# Mutating a minibinder against a cyanobacterial DUF393 protein

The starting design is a helical minibinder of 94 residues, modelled against a DUF393 domain-containing protein from Cyanophyceae.

Target: MSYIVIYDGNCNLCVTLVQVLESIDKGELFEYIPMQDLEKLNQFGITAQDCEMGMILIDGNALECRWQGSDAAEEIGRLLPVGVINSLT

Starting binder: DPVDEIEKILKEFEEVVGGDPPEAIEFLKSLLKIVKDDGEGSKRDMIVVILFMIILIAQFVKYVKKNGKFDEKVIEKLEKIKEKLKELVKKLEE

Predicted structure:
């Protein structure tokens, strides 16, 4: 089980961030769920109100373990494999 | 001005890492230019650029620690830059 990244699917730059992360991660660490997918959010016990703070990172093995905003970004950077930073282009 | 502060922090990051990796730094510069060219730059767009920067700094710290060839002072500077960025995000979210 991996981590879950919840993002605003209606925010163009947010989508760009997720697309960059997907190209780096190649689906190995993160599953990306737009906050507009309410059915999936309910499966993880996440409300639309939780998503008002922007990006949420959830540990797929411990769903109570969550990071938001800048904390989520920091943890994503720690989780990505070493050496992938050069593939952002 | 938050955009000016982000730009200043990006320049500080670029100086600490010696321009490496250049592709990621140029990408960040291009995103910041888009935010500036909109004239008003939405808070969300500024926050997203900062989140990109935080991700990259955390990745670079991990890279430096694994390779073991960099001075601990470089890691300390990167951690301080990351904390500045996290504080700026919290300010913008207010």
């Amino acid at each position: 089980m991996s981590y879950i990244v919840i993002y605003d699917g209606n925010c163009n730059l947010c989508v760009t961030l997720v697309q960059v992360l997907e190209s780096i991660d190649k689906g190995e660490l993160f599953e990306y769920i737009p906050m507009q997918d309410l059915e999936k959010l309910n499966q993880f016990g996440i409300t639309a109100q939780d998503c008002e703070m922007g990006m949420i990172l959830i540990d797929g093995n411990a769903l109570e373990c969550r990071w938001q905003g800048s904390d989520a970004a920091e943890e994503i950077g720690r989780l990505l494999p070493v050496g992938v930073i050069n593939s952002l282009t | 001005d938050p955009v000016d502060e982000i730009e200043k922090i990006l320049k500080e990051f670029e100086e600490v890492v010696g321009g490496d990796p250049p592709e990621a730094i140029e990408f960040l510069k291009s995103l910041l230019k888009i935010v500036k060219d909109d004239g008003e730059g939405s808070k969300r767009d500024m926050i997203v650029v900062i989140l990109f920067m935080i991700i990259l700094i955390a990745q670079f710290v991990k890279y430096v620690k694994k390779n073991g060839k960099f001075d601990e002072k470089v890691i300390e500077k990167l951690e301080k830059i990351k904390e500045k960025l996290k504080e700026l995000v919290k300010k913008l979210e207010e």

The binder's third helix lies along a largely hydrophobic target surface, running from Cys11 and Leu13 past Ala73 and Gly77 to Ile85. Its second helix touches the target's C-terminal end, and its fourth faces the target's acidic Asp71 and Glu74. Every structure here, and every gain, loss or tie, comes from computation rather than measurement.

## Round 1: R44K/Q59F

Problem: Does R44K/Q59F reduce the binder's affinity for the target?

Solution: No, predicted affinity rises, and both mutations are kept. Gln59 hydrogen-bonds to the target backbone at Gly77, Leu80 and Pro81. Phe59 gives that up but extends the packing to target Val82, Val84, Ile85 and Leu88, a greasy patch that plausibly suits a ring. Lys44 retains the arginine's salt bridge to target Asp8.

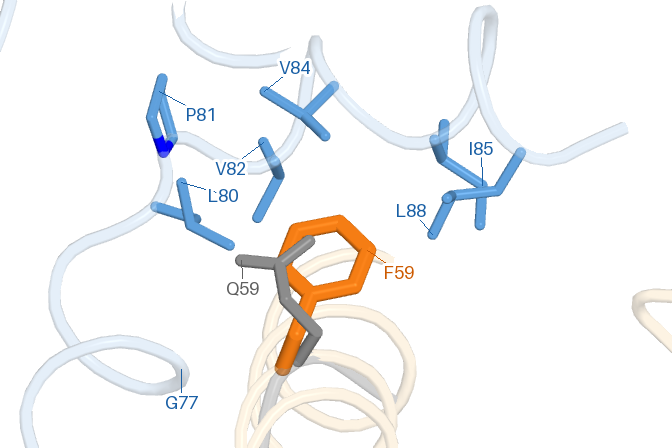
Q59F, with the old side chain gray, the new one orange, and target residues including Leu80, Val84, Ile85 and Leu88 blue. Here and below, any dashes link polar atoms that lie close in one sampled model; the text follows the consensus of the predictions, so the two can differ.

## Round 2: I54V/F59Y

Problem: Is I54V/F59Y a stronger or weaker binder than the best design so far?

Solution: Weaker, by prediction. The shorter Val54 no longer reaches target Ser70, and Tyr59 loses target Val84 and Leu88. A hydroxyl may sit poorly in that nonpolar patch, though either mutation could be responsible.

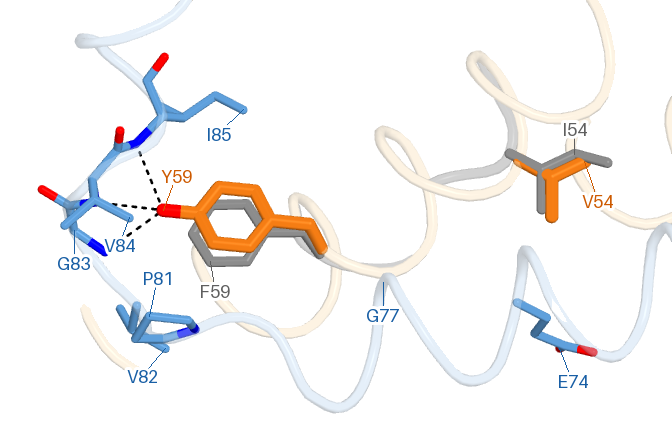
F59Y and I54V with target Glu74, Gly77, Val82, Val84 and Ile85.

## Round 3: P21M/L51Y

Problem: Is P21M/L51Y worth making?

Solution: Probably, yes. A gain in binding is predicted, and both carry forward. Tyr51 keeps the leucine's contacts with target Ser70 and Ala73 and adds Leu17, Met55 and Gly69. On the second helix, Met21 touches target Ile85 as well as Leu88. Both larger side chains seem to cover more surface.

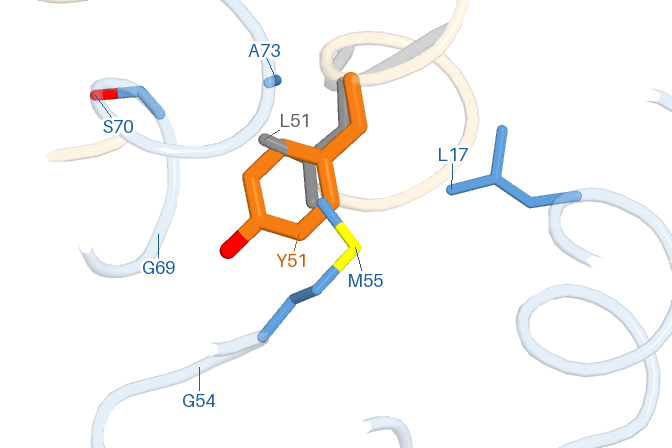
L51Y with target Leu17, Met55, Gly69, Ser70 and Ala73.

## Round 4: E23H/I55L

Problem: Does E23H/I55L lower affinity?

Solution: No, predicted affinity holds steady, so neither is adopted. His23 still lies against target Thr89 and adds hydrogen bonds to the backbone there and at Leu88. Leu55 trades target Ala73 for Gly77 while keeping Leu21 and Ile76, apparently a fair exchange between similar hydrophobes.

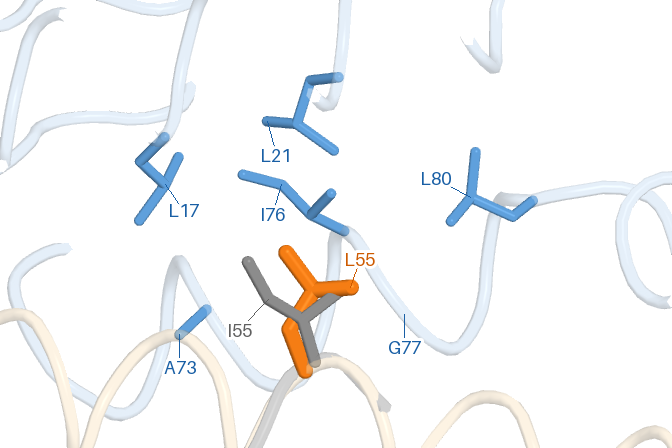
I55L with target Leu21, Ala73, Ile76 and Gly77.

## Round 5: D45I/K62Y

Problem: Is D45I/K62Y stronger or weaker than the best design so far?

Solution: Much weaker, the prediction says. Ile45 only grazes target Leu13, which Asp45 rests against. Tyr62 lies on target Pro81 and Val82 without the lysine's hydrogen bonds to the Arg78 and Leu80 backbone. The binder's second helix also loses contact with target Ile85 and Thr89. Which change matters most is unclear.

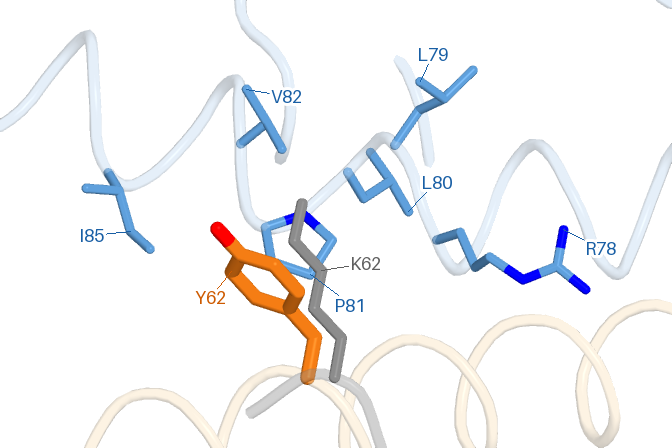
K62Y with target Arg78, Leu80, Pro81 and Val82.

## Round 6: M21K/Y63H

Problem: Would M21K/Y63H be worthwhile?

Solution: Probably not; binding is predicted to fall. Lys21 leaves target Ile85 and Leu88 for Thr89, and binder Ala24 loses its hold on Leu88. His63 also leaves Ile85, touching target Val82 and hydrogen-bonding to the Leu80 backbone. The likely cost is less nonpolar cover on the target's last helix.

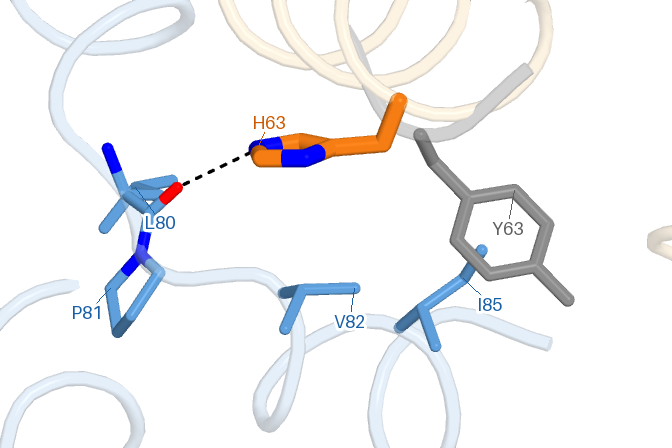
Y63H with target Leu80, Val82 and Ile85.

## Round 7: F52I/K66Q

Problem: Does F52I/K66Q weaken binding?

Solution: No, modelled affinity is about the same, and the pair is left out. Ile52 keeps target Leu17 but loses the phenylalanine's contacts with Thr16 and Val20, which suggests that these add little. Gln66 touches target Val82 just as the lysine does.

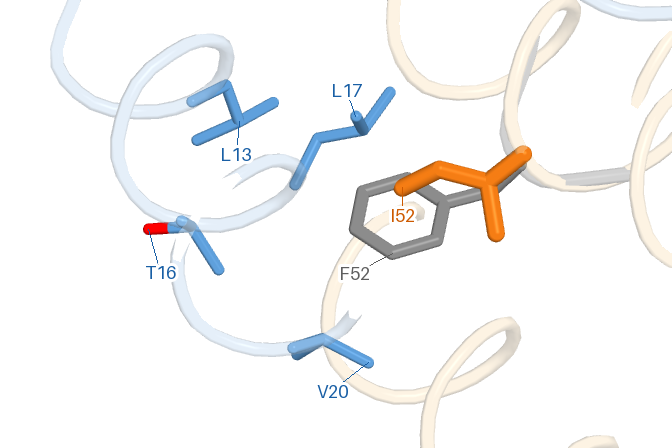
F52I with target Thr16, Leu17 and Val20.

## Round 8: F52Y/K86Y

Problem: Is F52Y/K86Y stronger or weaker than the best design so far?

Solution: Neither; it is predicted to be on par and is set aside. Tyr52 holds target Leu17 and Val20 but not Thr16. On the fourth helix, Tyr86 replaces salt bridges to target Asp71 and Glu74 with hydrogen bonds to both and to the Ser70 backbone, which may compensate for the lost charge.

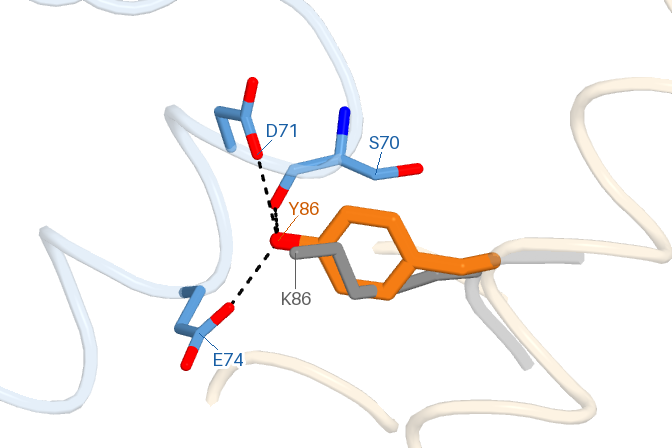
K86Y with target Ser70, Asp71 and Glu74.

## Round 9: K44V/F52L

Problem: Is K44V/F52L worth making?

Solution: Not for binding; no change is expected, so it is dropped. Val44 loses the salt bridge to target Asp8 and only brushes Cys11 and Cys14. Leu52 withdraws from target Thr16 and Val20 and scarcely meets Leu17. This end of the interface appears forgiving.

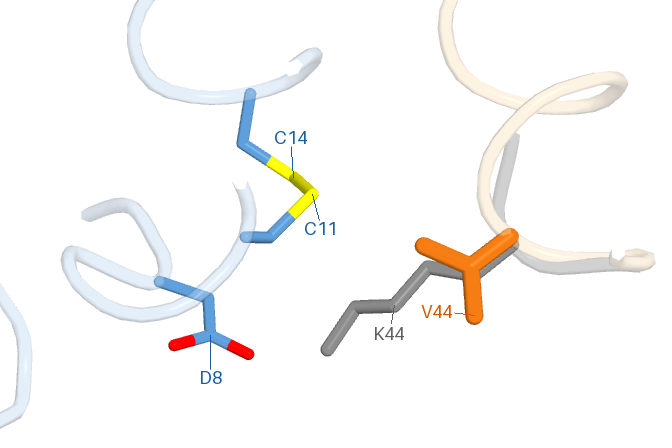
K44V with target Asp8, Cys11 and Cys14.

## Round 10: A58L/K62E

Problem: Does A58L/K62E reduce affinity?

Solution: No, computed affinity stays level, and neither is kept. Leu58 adds target Arg78 to the alanine's contacts with Glu74 and Gly77. Glu62 rests on Arg78, giving up target Val82 and the lysine's backbone hydrogen bonds. Losing those bonds therefore seems insufficient to explain round 5.

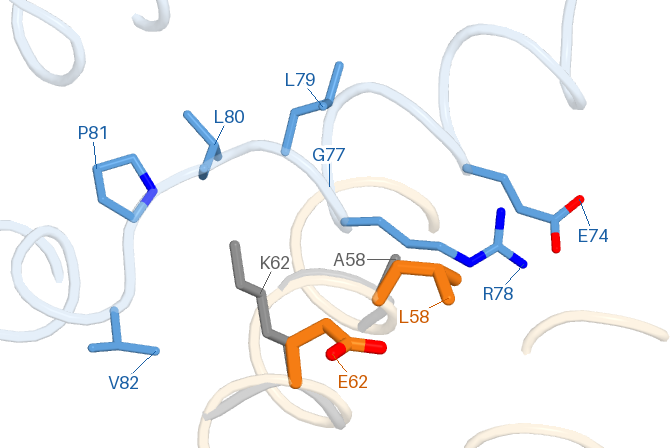
K62E and A58L with target Glu74, Gly77, Arg78 and Val82.

## Round 11: A58D/E93D

Problem: Is A58D/E93D stronger or weaker than the best design so far?

Solution: Far weaker, as modelled. Asp58 gains a salt bridge to target Arg78 but puts a negative charge beside Glu74, and binder Phe59 loses target Gly77. Asp93 gives up only a faint touch on target Met53. Repulsion and partial burial of the charge at 58 are the likelier, though unproven, cause.

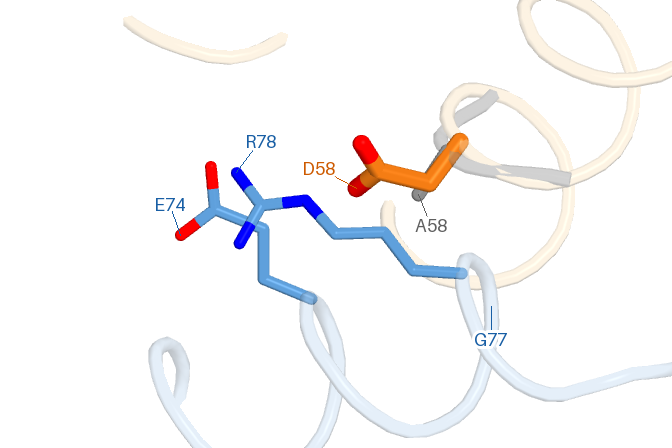
A58D with target Glu74, Gly77 and Arg78.

## Round 12: V48G/F52Y

Problem: Would V48G/F52Y be worthwhile?

Solution: Not for binding; the prediction is about even, and the design stays as it is. Gly48 loses the valine's packing on target Leu13 and hardly reaches Cys14 or Leu17, while Tyr52 again drops Thr16. The binder's Glu23 and Ala24 gain backbone hydrogen bonds to target Thr89, but the contacts do not clearly explain the tie.

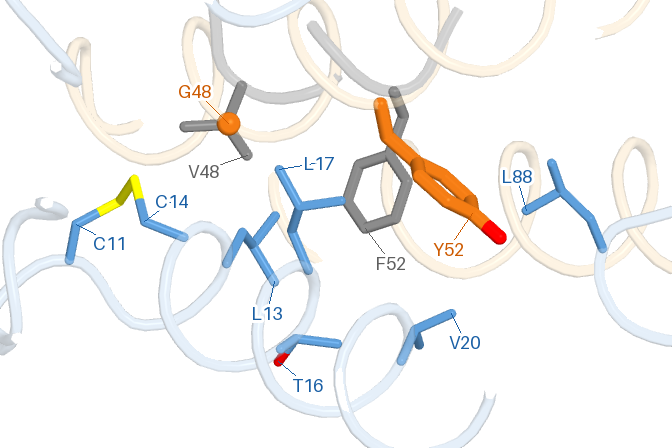
F52Y and V48G with target Leu13, Cys14, Leu17 and Val20.

## Round 13: K44H/I55K

Problem: Does K44H/I55K lower affinity?

Solution: Yes, predicted affinity falls sharply. The variant has no reliable modelled placement, so its contacts are unknown. Lys44 normally pairs with target Asp8, while Ile55 nestles among target Leu21, Ala73 and Ile76. Since valine is tolerated at 44, a charge in the hydrophobic pocket at 55 is the main suspect.

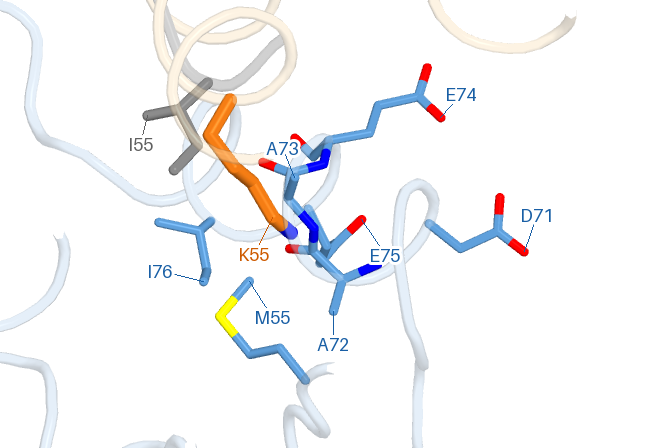
I55K, laid onto the earlier design's pose, with target Ala73, Glu74 and Ile76.

## Round 14: F52Y/A58Q

Problem: Is F52Y/A58Q stronger or weaker than the best design so far?

Solution: Weaker, by prediction. Tyr52 now hydrogen-bonds to the backbone of target Leu17 but loses Thr16 and Val20, and Gln58 adds contact with target Arg78. Further off, binder Pro22 and Ala24 let go of target Thr89 and Leu88. Tyr52 is tolerated in earlier pairs, so the combination may shift the fit.

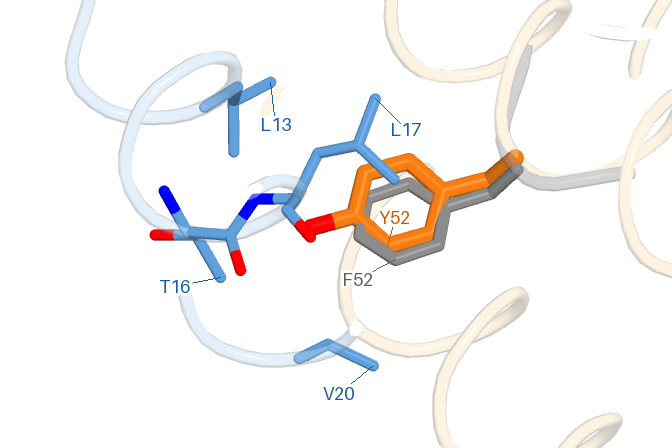
F52Y with target Thr16, Leu17 and Val20.

## Round 15: P22A/K86R

Problem: Is P22A/K86R worth making?

Solution: Probably, yes. Binding is predicted to improve, and both are kept. Arg86 preserves the salt bridges to target Asp71 and Glu74, and also lies against Ser70 and hydrogen-bonds to its backbone. Ala22 has less contact with target Thr89 than the proline, but binder Glu23 gains backbone hydrogen bonds to Leu88 and Thr89, perhaps because the chain is freer.

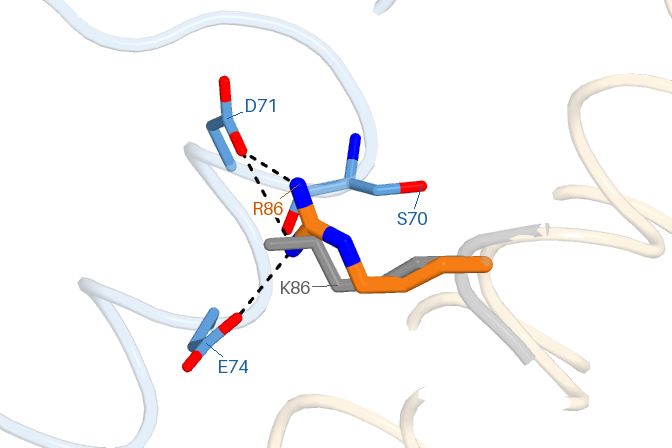
K86R with target Ser70, Asp71 and Glu74.

## Round 16: E23K/A58Q

Problem: Does E23K/A58Q weaken binding?

Solution: No, predicted affinity is steady, and the pair is not adopted. Despite its reversed charge, Lys23 stays against target Leu88 and Thr89, losing the backbone hydrogen bond to Thr89. Gln58 again reaches target Arg78, so glutamine alone seems unlikely to explain round 14.

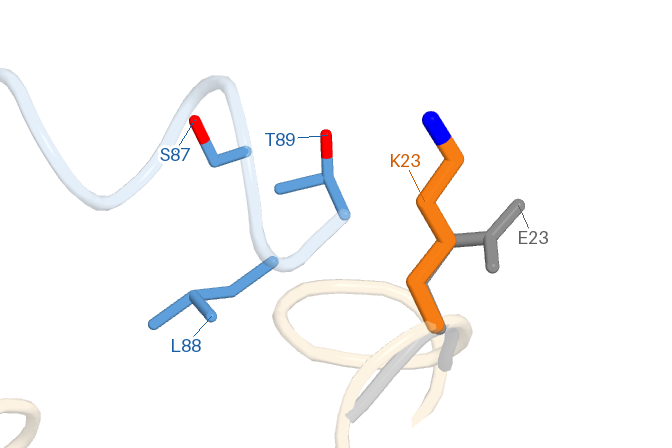
E23K with target Ser87, Leu88 and Thr89.

## Round 17: K66R/N67E

Problem: Is K66R/N67E stronger or weaker than the best design so far?

Solution: Neither; it is expected to bind about equally and is not kept. Arg66 touches target Val82 as the lysine does, and neither Asn67 nor Glu67 makes lasting contact with the target.

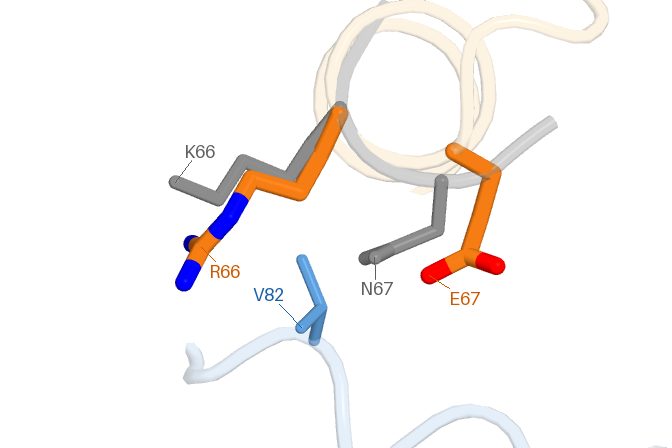
K66R and N67E with target Val82.

## What the target wants

The best design overall comes from round 15 and carries P21M/P22A/R44K/L51Y/Q59F/K86R. It is predicted to bind far better than the start, with a confidently modelled interface.

Final binder: DPVDEIEKILKEFEEVVGGDMAEAIEFLKSLLKIVKDDGEGSKKDMIVVIYFMIILIAFFVKYVKKNGKFDEKVIEKLEKIKEKLRELVKKLEE

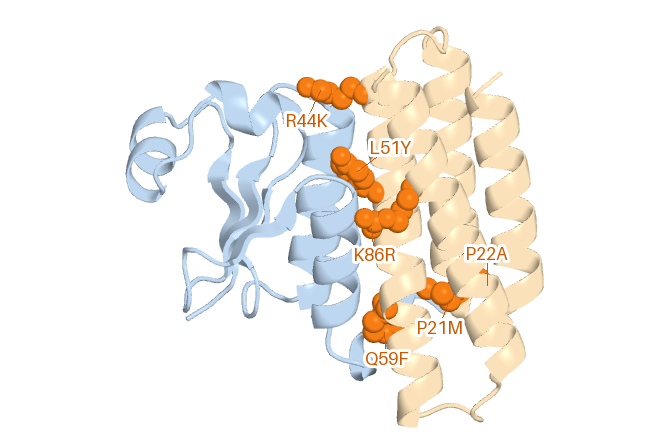
The final complex, target pale blue and binder pale orange, with side chains that differ from the start as orange spheres.

Because mutations come in pairs, individual roles are inferences. The predictions favor a hydrophobic core on the binder's third helix: Phe59 in the patch from target Leu80 to Leu88, isoleucine or leucine at 55 against Leu21 and Ile76, and Tyr51 reaching Met55 and Gly69, supported by Ile54 and Tyr63. At the edges, they favor Met21 and the backbone of binder residues 23 and 24 against target Leu88, and Arg86 facing target Ser70, Asp71 and Glu74.

Binder positions 23, 48, 52 and 66 appear to accept the substitutions tried, and the salt bridge from 44 seems dispensable. The predictions argue against lysine at 55 and aspartate at 58, against the D45I/K62Y pair, and more mildly against added polarity at 21, 59 and 63, where the target presents a hydrophobic face.